# Side-chain swaps in a minibinder against a bacterial TIGR04076 family protein

The target, a bacterial TIGR04076 family protein: MPKVRITVLKTTLHQDLVDEVLKNEELKASFGPCLIFKEGETFVSEEWPSKPEGFCERAWPNIQHEVAMVMHGATVPWIEEPGVTITCCNDGLRPVIFKVERIPDVQVP

The starting minibinder, 83 residues long: GEKRKKEFLKKFEKILEKIAKGEYSEKERRKILFELLKEAKEVLGLSKEDVDFIKDFINFLGPDYKTALMVYIFFYTKWEEQQ

Structure prediction before any mutation:
Amino acid sequence: MPKVRITVLKTTLHQDLVDEVLKNEELKASFGPCLIFKEGETFVSEEWPSKPEGFCERAWPNIQHEVAMVMHGATVPWIEEPGVTITCCNDGLRPVIFKVERIPDVQVP
Amino acid sequence: GEKRKKEFLKKFEKILEKIAKGEYSEKERRKILFELLKEAKEVLGLSKEDVDFIKDFINFLGPDYKTALMVYIFFYTKWEEQQ
Repeated sequence: MPKVRITVLKTTLHQDLVDEVLKNEELKASFGPCLIFKEGETFVSEEWPSKPEGFCERAWPNIQHEVAMVMHGATVPWIEEPGVTITCCNDGLRPVIFKVERIPDVQVP
Repeated sequence: GEKRKKEFLKKFEKILEKIAKGEYSEKERRKILFELLKEAKEVLGLSKEDVDFIKDFINFLGPDYKTALMVYIFFYTKWEEQQ
């Protein structure tokens, strides 16, 4: 069964929105990019709909459509590289951007 | 042949536009997606494994626009593999 690699491409922070919408200066000062994911971090999904161990529970429902489809061979037609797509978690103030790519099974000699 | 496959994909694209505009109830979207899957099996020659996966995908995630779009992308991929 093909596996899917999920790579954290980018953590973000929309500082202008944070400054505009958060209740008070303490929250604004402490609100930063995602505390769960680090850019470059990878996870491997081996079986949909199971979440990879250690992957954020909040973000998984946001991306599992892509994981399932990529695992089963879908290629998004507007993405240059076959078997790759880009998606994100649904945090509007600090979305984390993921690459989702199918990787071939590796056979052990 | 090939004309039939392209007409099927174009039909699905029109259905996606209607789903995006909210023109169908949830029950109607579910029925439409399963009818499209049945047609795709015949027109695109989907394997039993492919059909079973798409059934599970629609049932688990529900017949919303994102689900429908991803099913379309899967069928498009299967069509491209035949080129």

The site on the target includes a helical stretch (N62, Q64, H65, E66, A68, M69 and H72), a loop carrying W48 and P49, another loop running from G73 to W78, and the strand residue T85. The binder faces it with helices 3 and 4.

All structures here are computed rather than measured, so every effect on binding is a prediction. Each design is made from, and compared with, the best one so far, called the parent.

## K66L

Binder K66, on helix 4, forms a salt bridge with target E66, hydrogen-bonds to the backbone of target N62 and lies against target H65. Where does the prediction put K66L: stronger binder, weaker binder, or no change?

Result: Weaker binder, with no reliably modeled pose. Leucine can supply neither the charge nor the hydrogen bond, which probably explains the loss.

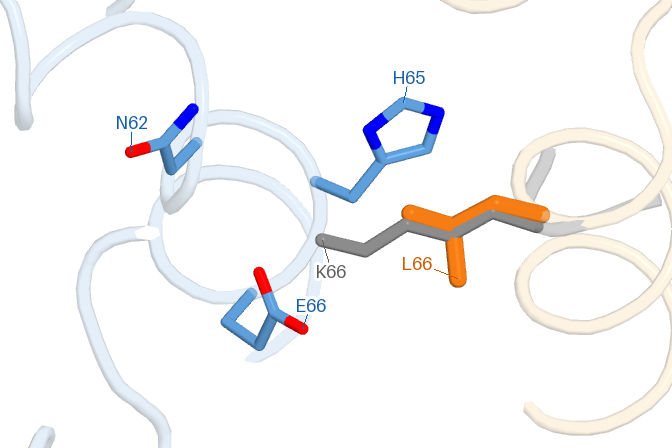
K66L beside target N62, H65 and E66, with the old side chain gray, the new one orange and target residues blue. In every panel, a dashed line is a polar contact in that particular model; the text follows the consensus of the predictions, so the two can differ.

## V71I

Binder V71, on helix 4, only grazes target M69. Is predicted binding impaired by V71I?

Result: No, it's preserved, and the parent stays. Isoleucine makes the same glancing contact, so its extra carbon seems to add little.

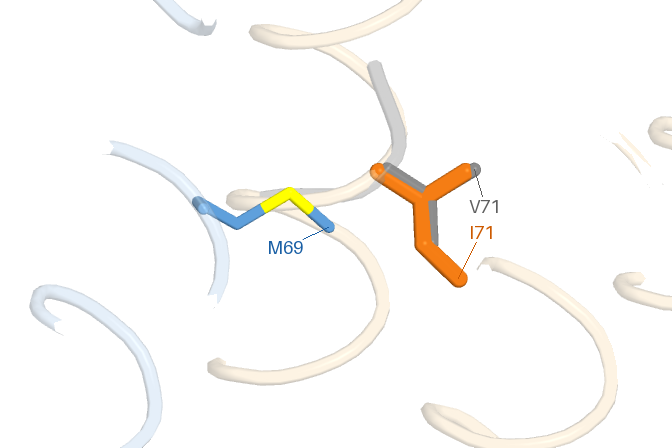
V71I beside target M69.

## K66W and F74H

Tryptophan replaces binder K66, the partner of target N62, H65 and E66. Histidine replaces binder F74, which rests on target M69 and H72 from helix 4. Give a verdict: tighter, looser, or the same predicted binding?

Result: Looser. The binder's placement becomes uncertain. Losing the lysine's salt bridge could be responsible, as could putting a more polar ring beside target M69.

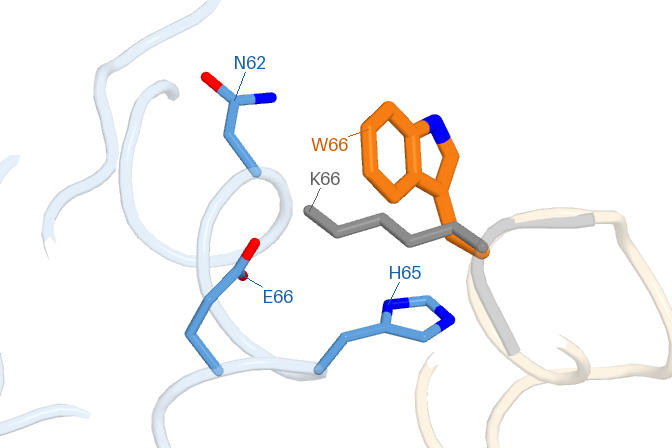
K66W with target N62, H65 and E66.

## F57N and M70N

Binder F57, on helix 3, nestles among target W48, H65, A68 and M69, while binder M70, on helix 4, meets target E66 and M69. Does asparagine at both positions predict a stronger binder, a weaker binder, or no change?

Result: Weaker binder. No convincing complex emerges. Small polar amides are probably poor cover for this largely nonpolar surface, though neither swap can be blamed individually.

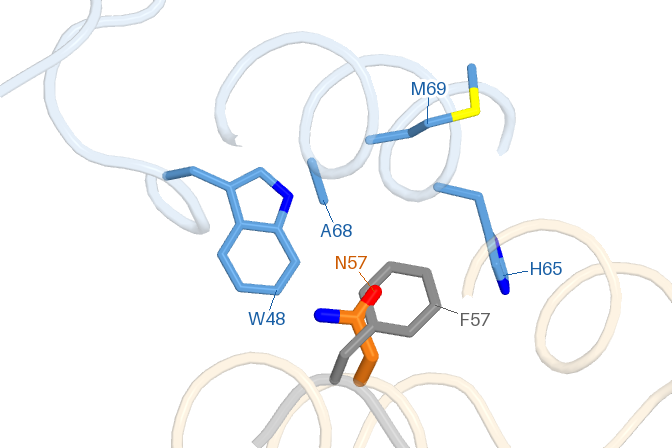
F57N among target W48, H65, A68 and M69.

## I54L and K66D

Binder I54, on helix 3, brushes target M69, and binder K66 pairs with target E66. Is binding expected to be impaired by I54L with K66D?

Result: Yes, impaired, and the pose is unresolved. Aspartate would bring a negative charge toward target E66, making it a likelier cause than the conservative swap at binder position 54.

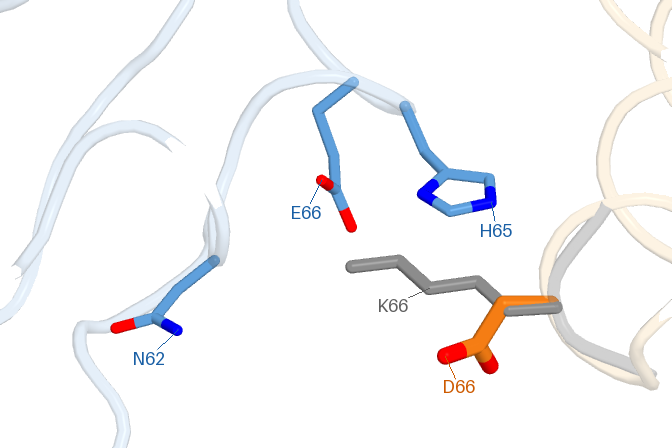
K66D with target N62, H65 and E66.

## F53I and V71I

Binder F53, on helix 3, covers target A68, M69 and H72, whereas binder V71 scarcely reaches target M69. With both changed to isoleucine, is modeled binding tighter, looser, or the same?

Result: Looser. The new contacts cannot be read reliably. Since V71I alone is neutral, suspicion falls on F53I, which trades a broad ring for a shorter, branched side chain.

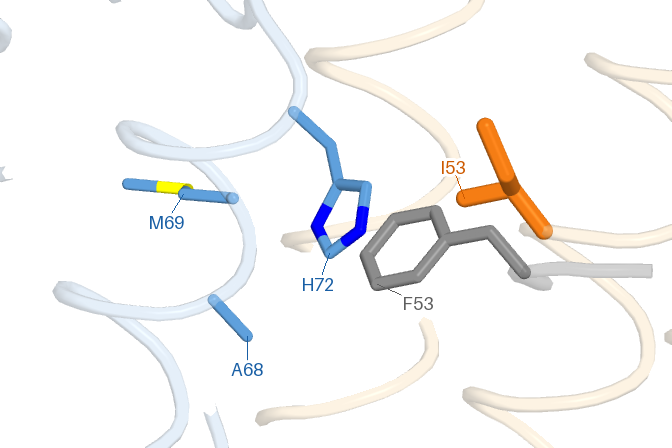
F53I beside target A68, M69 and H72.

## F57W

Binder F57 sits among target W48, H65, A68 and M69. Sort F57W by its predicted effect: stronger binder, weaker binder, or no change.

Result: Weaker binder, without a well-defined pose. Being aromatic is apparently not enough here, and the larger indole may not fit a space that accommodates a phenyl ring.

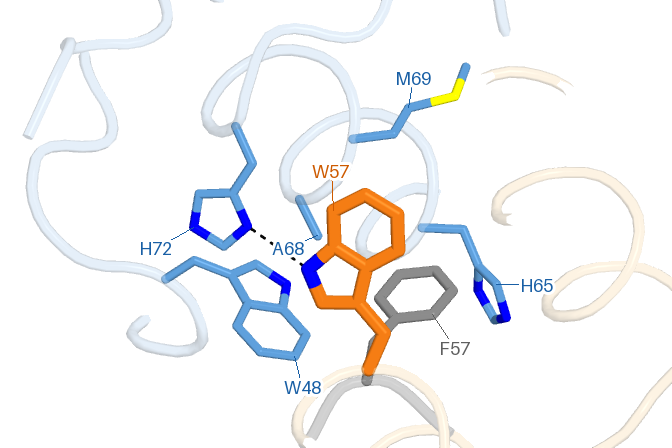
F57W among target W48, H65, A68, M69 and H72.

## F53L and T77W

Binder F53 contacts target A68, M69 and H72. Binder T77, on helix 4, touches target A74 and hydrogen-bonds to the backbone of target T75. Do F53L and T77W impair predicted binding?

Result: Yes, they do. The model settles on no dependable arrangement. Leucine lacks the flat ring, and tryptophan replaces a small hydroxyl-bearing side chain with considerable bulk, so either could be at fault.

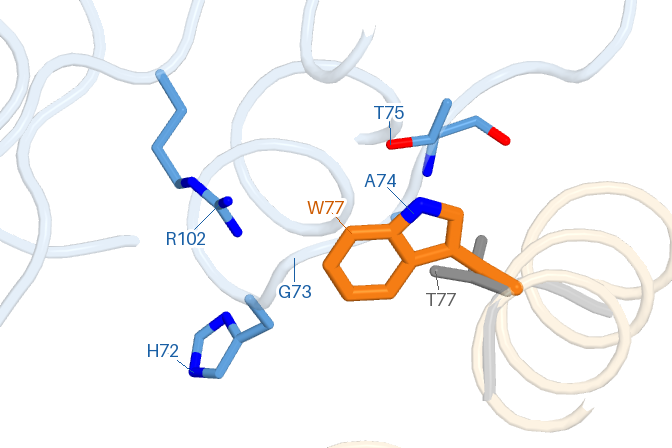
T77W, with the variant laid onto the parent's pose, near target H72, G73, A74, T75 and R102.

## D56K and F60Y

On helix 3, binder D56 makes only marginal contact with target W48, and binder F60 lies against target W48 and P49. Give a verdict on D56K with F60Y: tighter, looser, or the same computed binding?

Result: Tighter, and this design becomes the parent. The lysine now rests on target W48, while the tyrosine keeps the old ring's contacts. A long, positively charged side chain generally suits the electron-rich face of tryptophan, although this comparison alone cannot divide the credit.

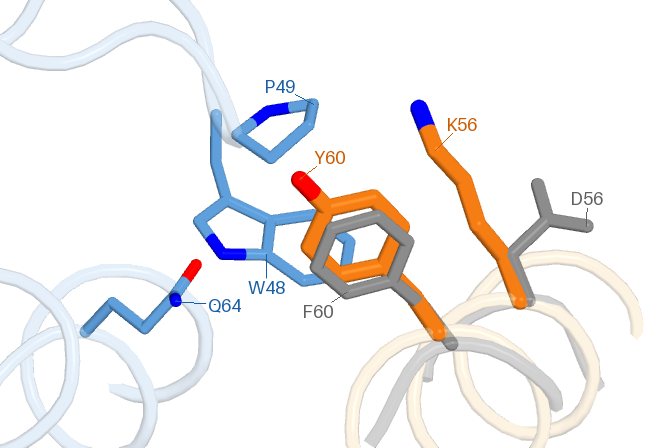
F60Y and D56K with target W48, P49 and Q64.

## F57T and T77Y

Binder F57 touches target W48, H65, A68 and M69, and binder T77 holds the target loop at A74 and T75. Which predicted bin fits F57T with T77Y: stronger binder, weaker binder, or no change?

Result: Much weaker binder, with no trustworthy pose. Threonine probably leaves much of the phenyl ring's space empty, and tyrosine may be too long to keep the hydrogen bond to the loop.

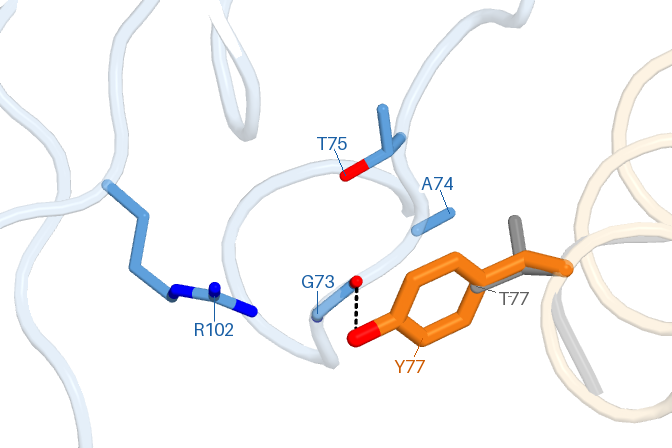
T77Y near target G73, A74, T75 and R102.

## F53I and D64M

Binder F53 lies on target A68, M69 and H72, while D64, in a binder loop, skims target H65. Is modeled binding impaired by F53I with D64M?

Result: Yes, impaired, and the docking is again uncertain. Every replacement of binder F53 so far accompanies a loss, which suggests that its ring matters, though each comes with another swap.

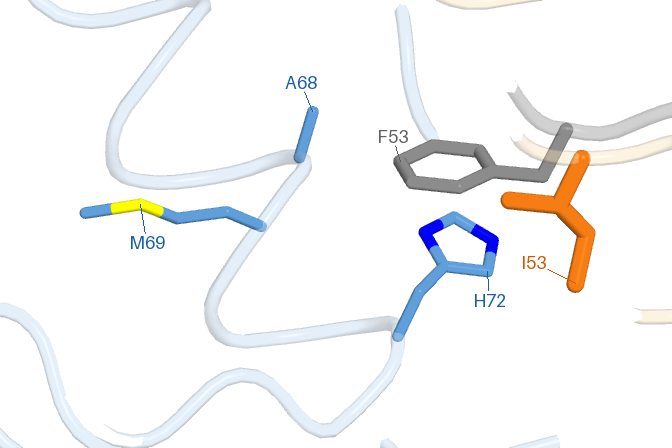
F53I with target A68, M69 and H72.

## K56D

Binder K56 rests on target W48. K56D restores the original aspartate while keeping binder Y60. Is binding predicted to be tighter, looser, or the same?

Result: Looser. The aspartate hardly reaches target W48. This reversal isolates the lysine's contribution, which plausibly comes from its length, its positive charge, or both.

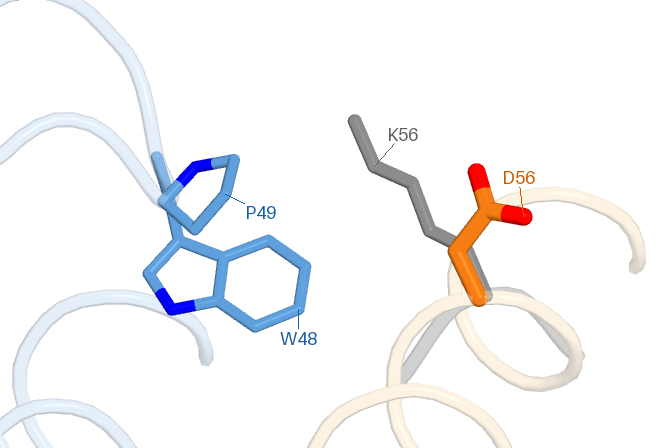
K56D beside target W48 and P49.

## Y60F and L61F

Binder Y60 contacts target W48 and P49, and its helix 3 neighbor L61 contacts target W48, Q64 and H65. Sort the prediction for Y60F with L61F: stronger binder, weaker binder, or no change.

Result: No change to speak of, so neither swap is kept. Both positions retain their partners. The swaps may each be neutral, or their effects may cancel; the contacts do not say which.

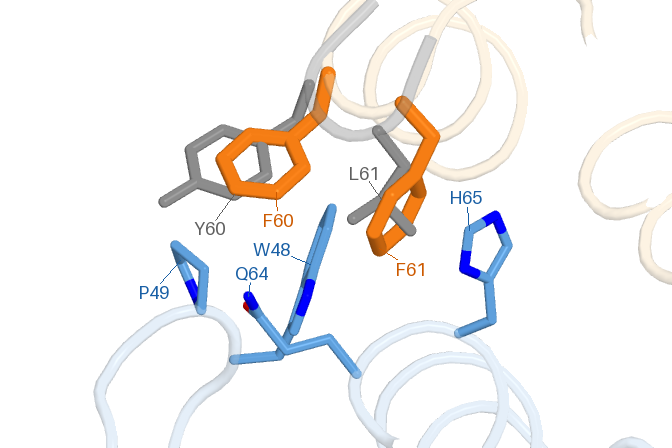
L61F and Y60F with target W48, P49, Q64 and H65.

## L61F and Y76L

Binder L61 meets target W48, Q64 and H65, and binder Y76, on helix 4, leans on target P77. Is computed binding impaired by L61F with Y76L?

Result: Not at all; it's enhanced, and both swaps pass into the parent. Each new side chain keeps its predecessor's partners, and binder Y60 now touches and hydrogen-bonds to target Q64. The new phenyl ring may encourage that bond, which the previous design lacks the hydroxyl to make, but Y76L could also contribute.

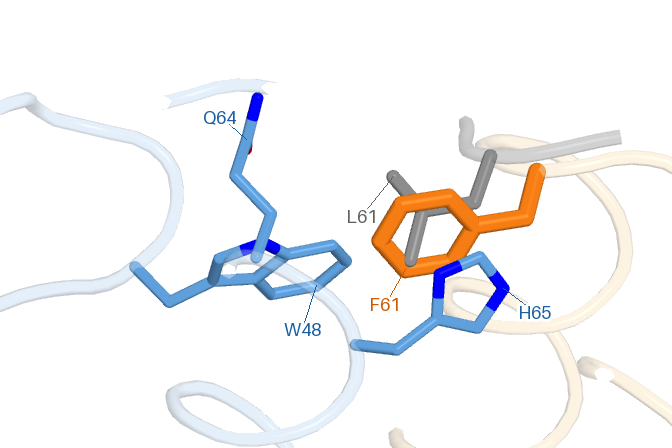
L61F among target W48, Q64 and H65.

## Y60F and M70S

Binder Y60 lies against target W48, P49 and Q64, hydrogen-bonding to the last. In this parent, binder M70 contacts target H65, E66 and M69. Give a verdict on Y60F with M70S: tighter, looser, or the same expected binding?

Result: Looser. Phenylalanine keeps the packing but loses the bond to target Q64. Serine still touches target H65 and M69 but no longer target E66, and it hydrogen-bonds to target H65 while binder T67 stops doing so. Lost hydrogen bonds and reduced nonpolar bulk are both plausible causes.

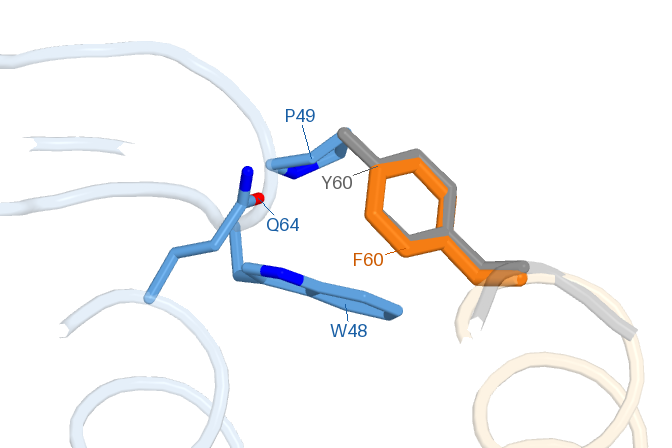
Y60F beside target W48, P49 and Q64.

## M70W

Binder M70 lies across target H65, E66 and M69. Where does the prediction put M70W: stronger binder, weaker binder, or no change?

Result: Much stronger binder, and the new parent. Tryptophan keeps those partners and also reaches target A74, V76 and T85, although binder I73 loses contact with target W78. The indole appears to fill room that methionine leaves open between the target's helix, loop and strand.

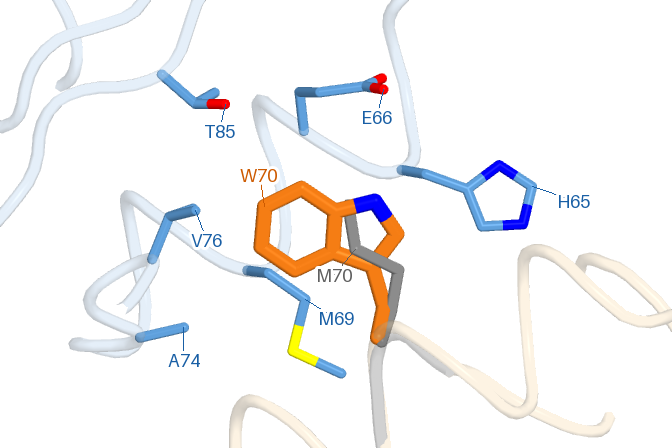
M70W among target H65, E66, M69, A74, V76 and T85.

## F57R and K66R

Binder F57 now sits against target H65, A68 and M69, and binder K66 still engages target N62, H65 and E66. Is predicted binding impaired by arginine at both positions?

Result: Yes, severely, and no credible pose remains. K66R preserves the positive charge, so burying a charge in place of binder F57 seems the likelier cause, though neither swap is tested alone.

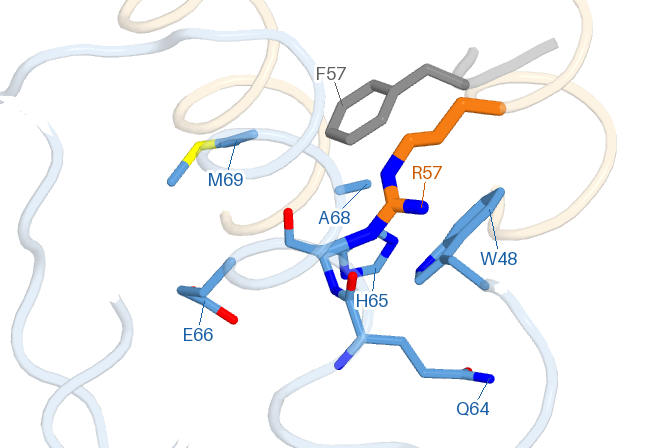
F57R among target W48, Q64, H65, E66, A68 and M69.

## I54M and F74I

Binder I54 just brushes target M69, while binder F74 presses on target M69 and H72. With I54M and F74I, is modeled binding tighter, looser, or the same?

Result: Far looser, so the parent stays. The methionine remains peripheral, and the isoleucine touches target M69, H72, G73 and A74. Binder D50 gains a hydrogen bond to target H72, and binder I73 meets target V76. These added contacts do not explain the loss, though the missing aromatic ring may matter.

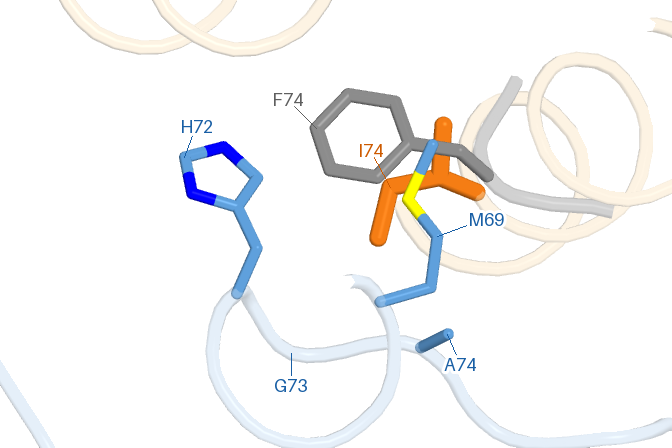
F74I with target M69, H72, G73 and A74.

## The design with D56K, F60Y, L61F, M70W and Y76L

The best design overall is the one completed by M70W, and it is predicted to bind far better than the starting minibinder.

Its sequence: GEKRKKEFLKKFEKILEKIAKGEYSEKERRKILFELLKEAKEVLGLSKEDVDFIKKFINYFGPDYKTALWVYIFFLTKWEEQQ

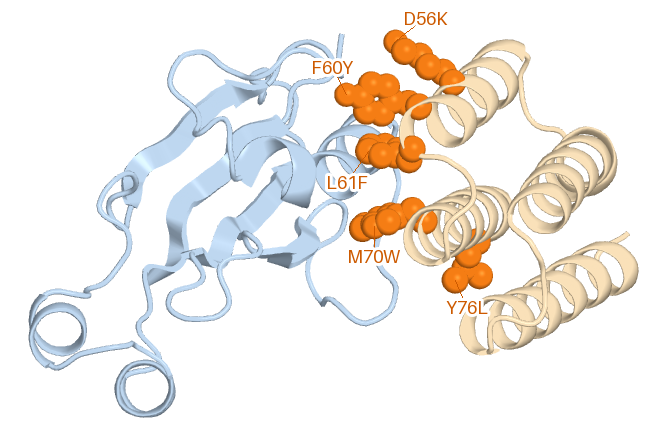
The whole final complex, with the target pale blue, the binder pale orange and the side chains that differ from the start as orange spheres.

## What this target wants from a binder

The predictions favor aromatic side chains around the target helix that carries H65, A68 and M69. The clearest gain is tryptophan at binder position 70, which extends to target A74, V76 and T85. Size must suit the position, however, since binder position 57 does better with phenylalanine than with tryptophan. Phenylalanine is also favored at binder positions 53 and 74, on evidence from paired swaps.

Around target W48, the predictions favor lysine over aspartate at binder position 56, alongside binder Y60 and F61, with the tyrosine hydrogen-bonded to target Q64. Leucine serves at binder position 76, against target P77, though its separate effect is unknown. The favored designs also keep their polar links: binder K66 to target E66 and N62, binder T67 to target H65, and binder T77 to the backbone of target T75.

The predictions argue against removing the positive charge at binder position 66. Less directly, because the swaps come in pairs, they disfavor polar or charged residues at binder position 57, small polar ones at 70, aliphatic ones at 53 and 74, and bulky rings at 77.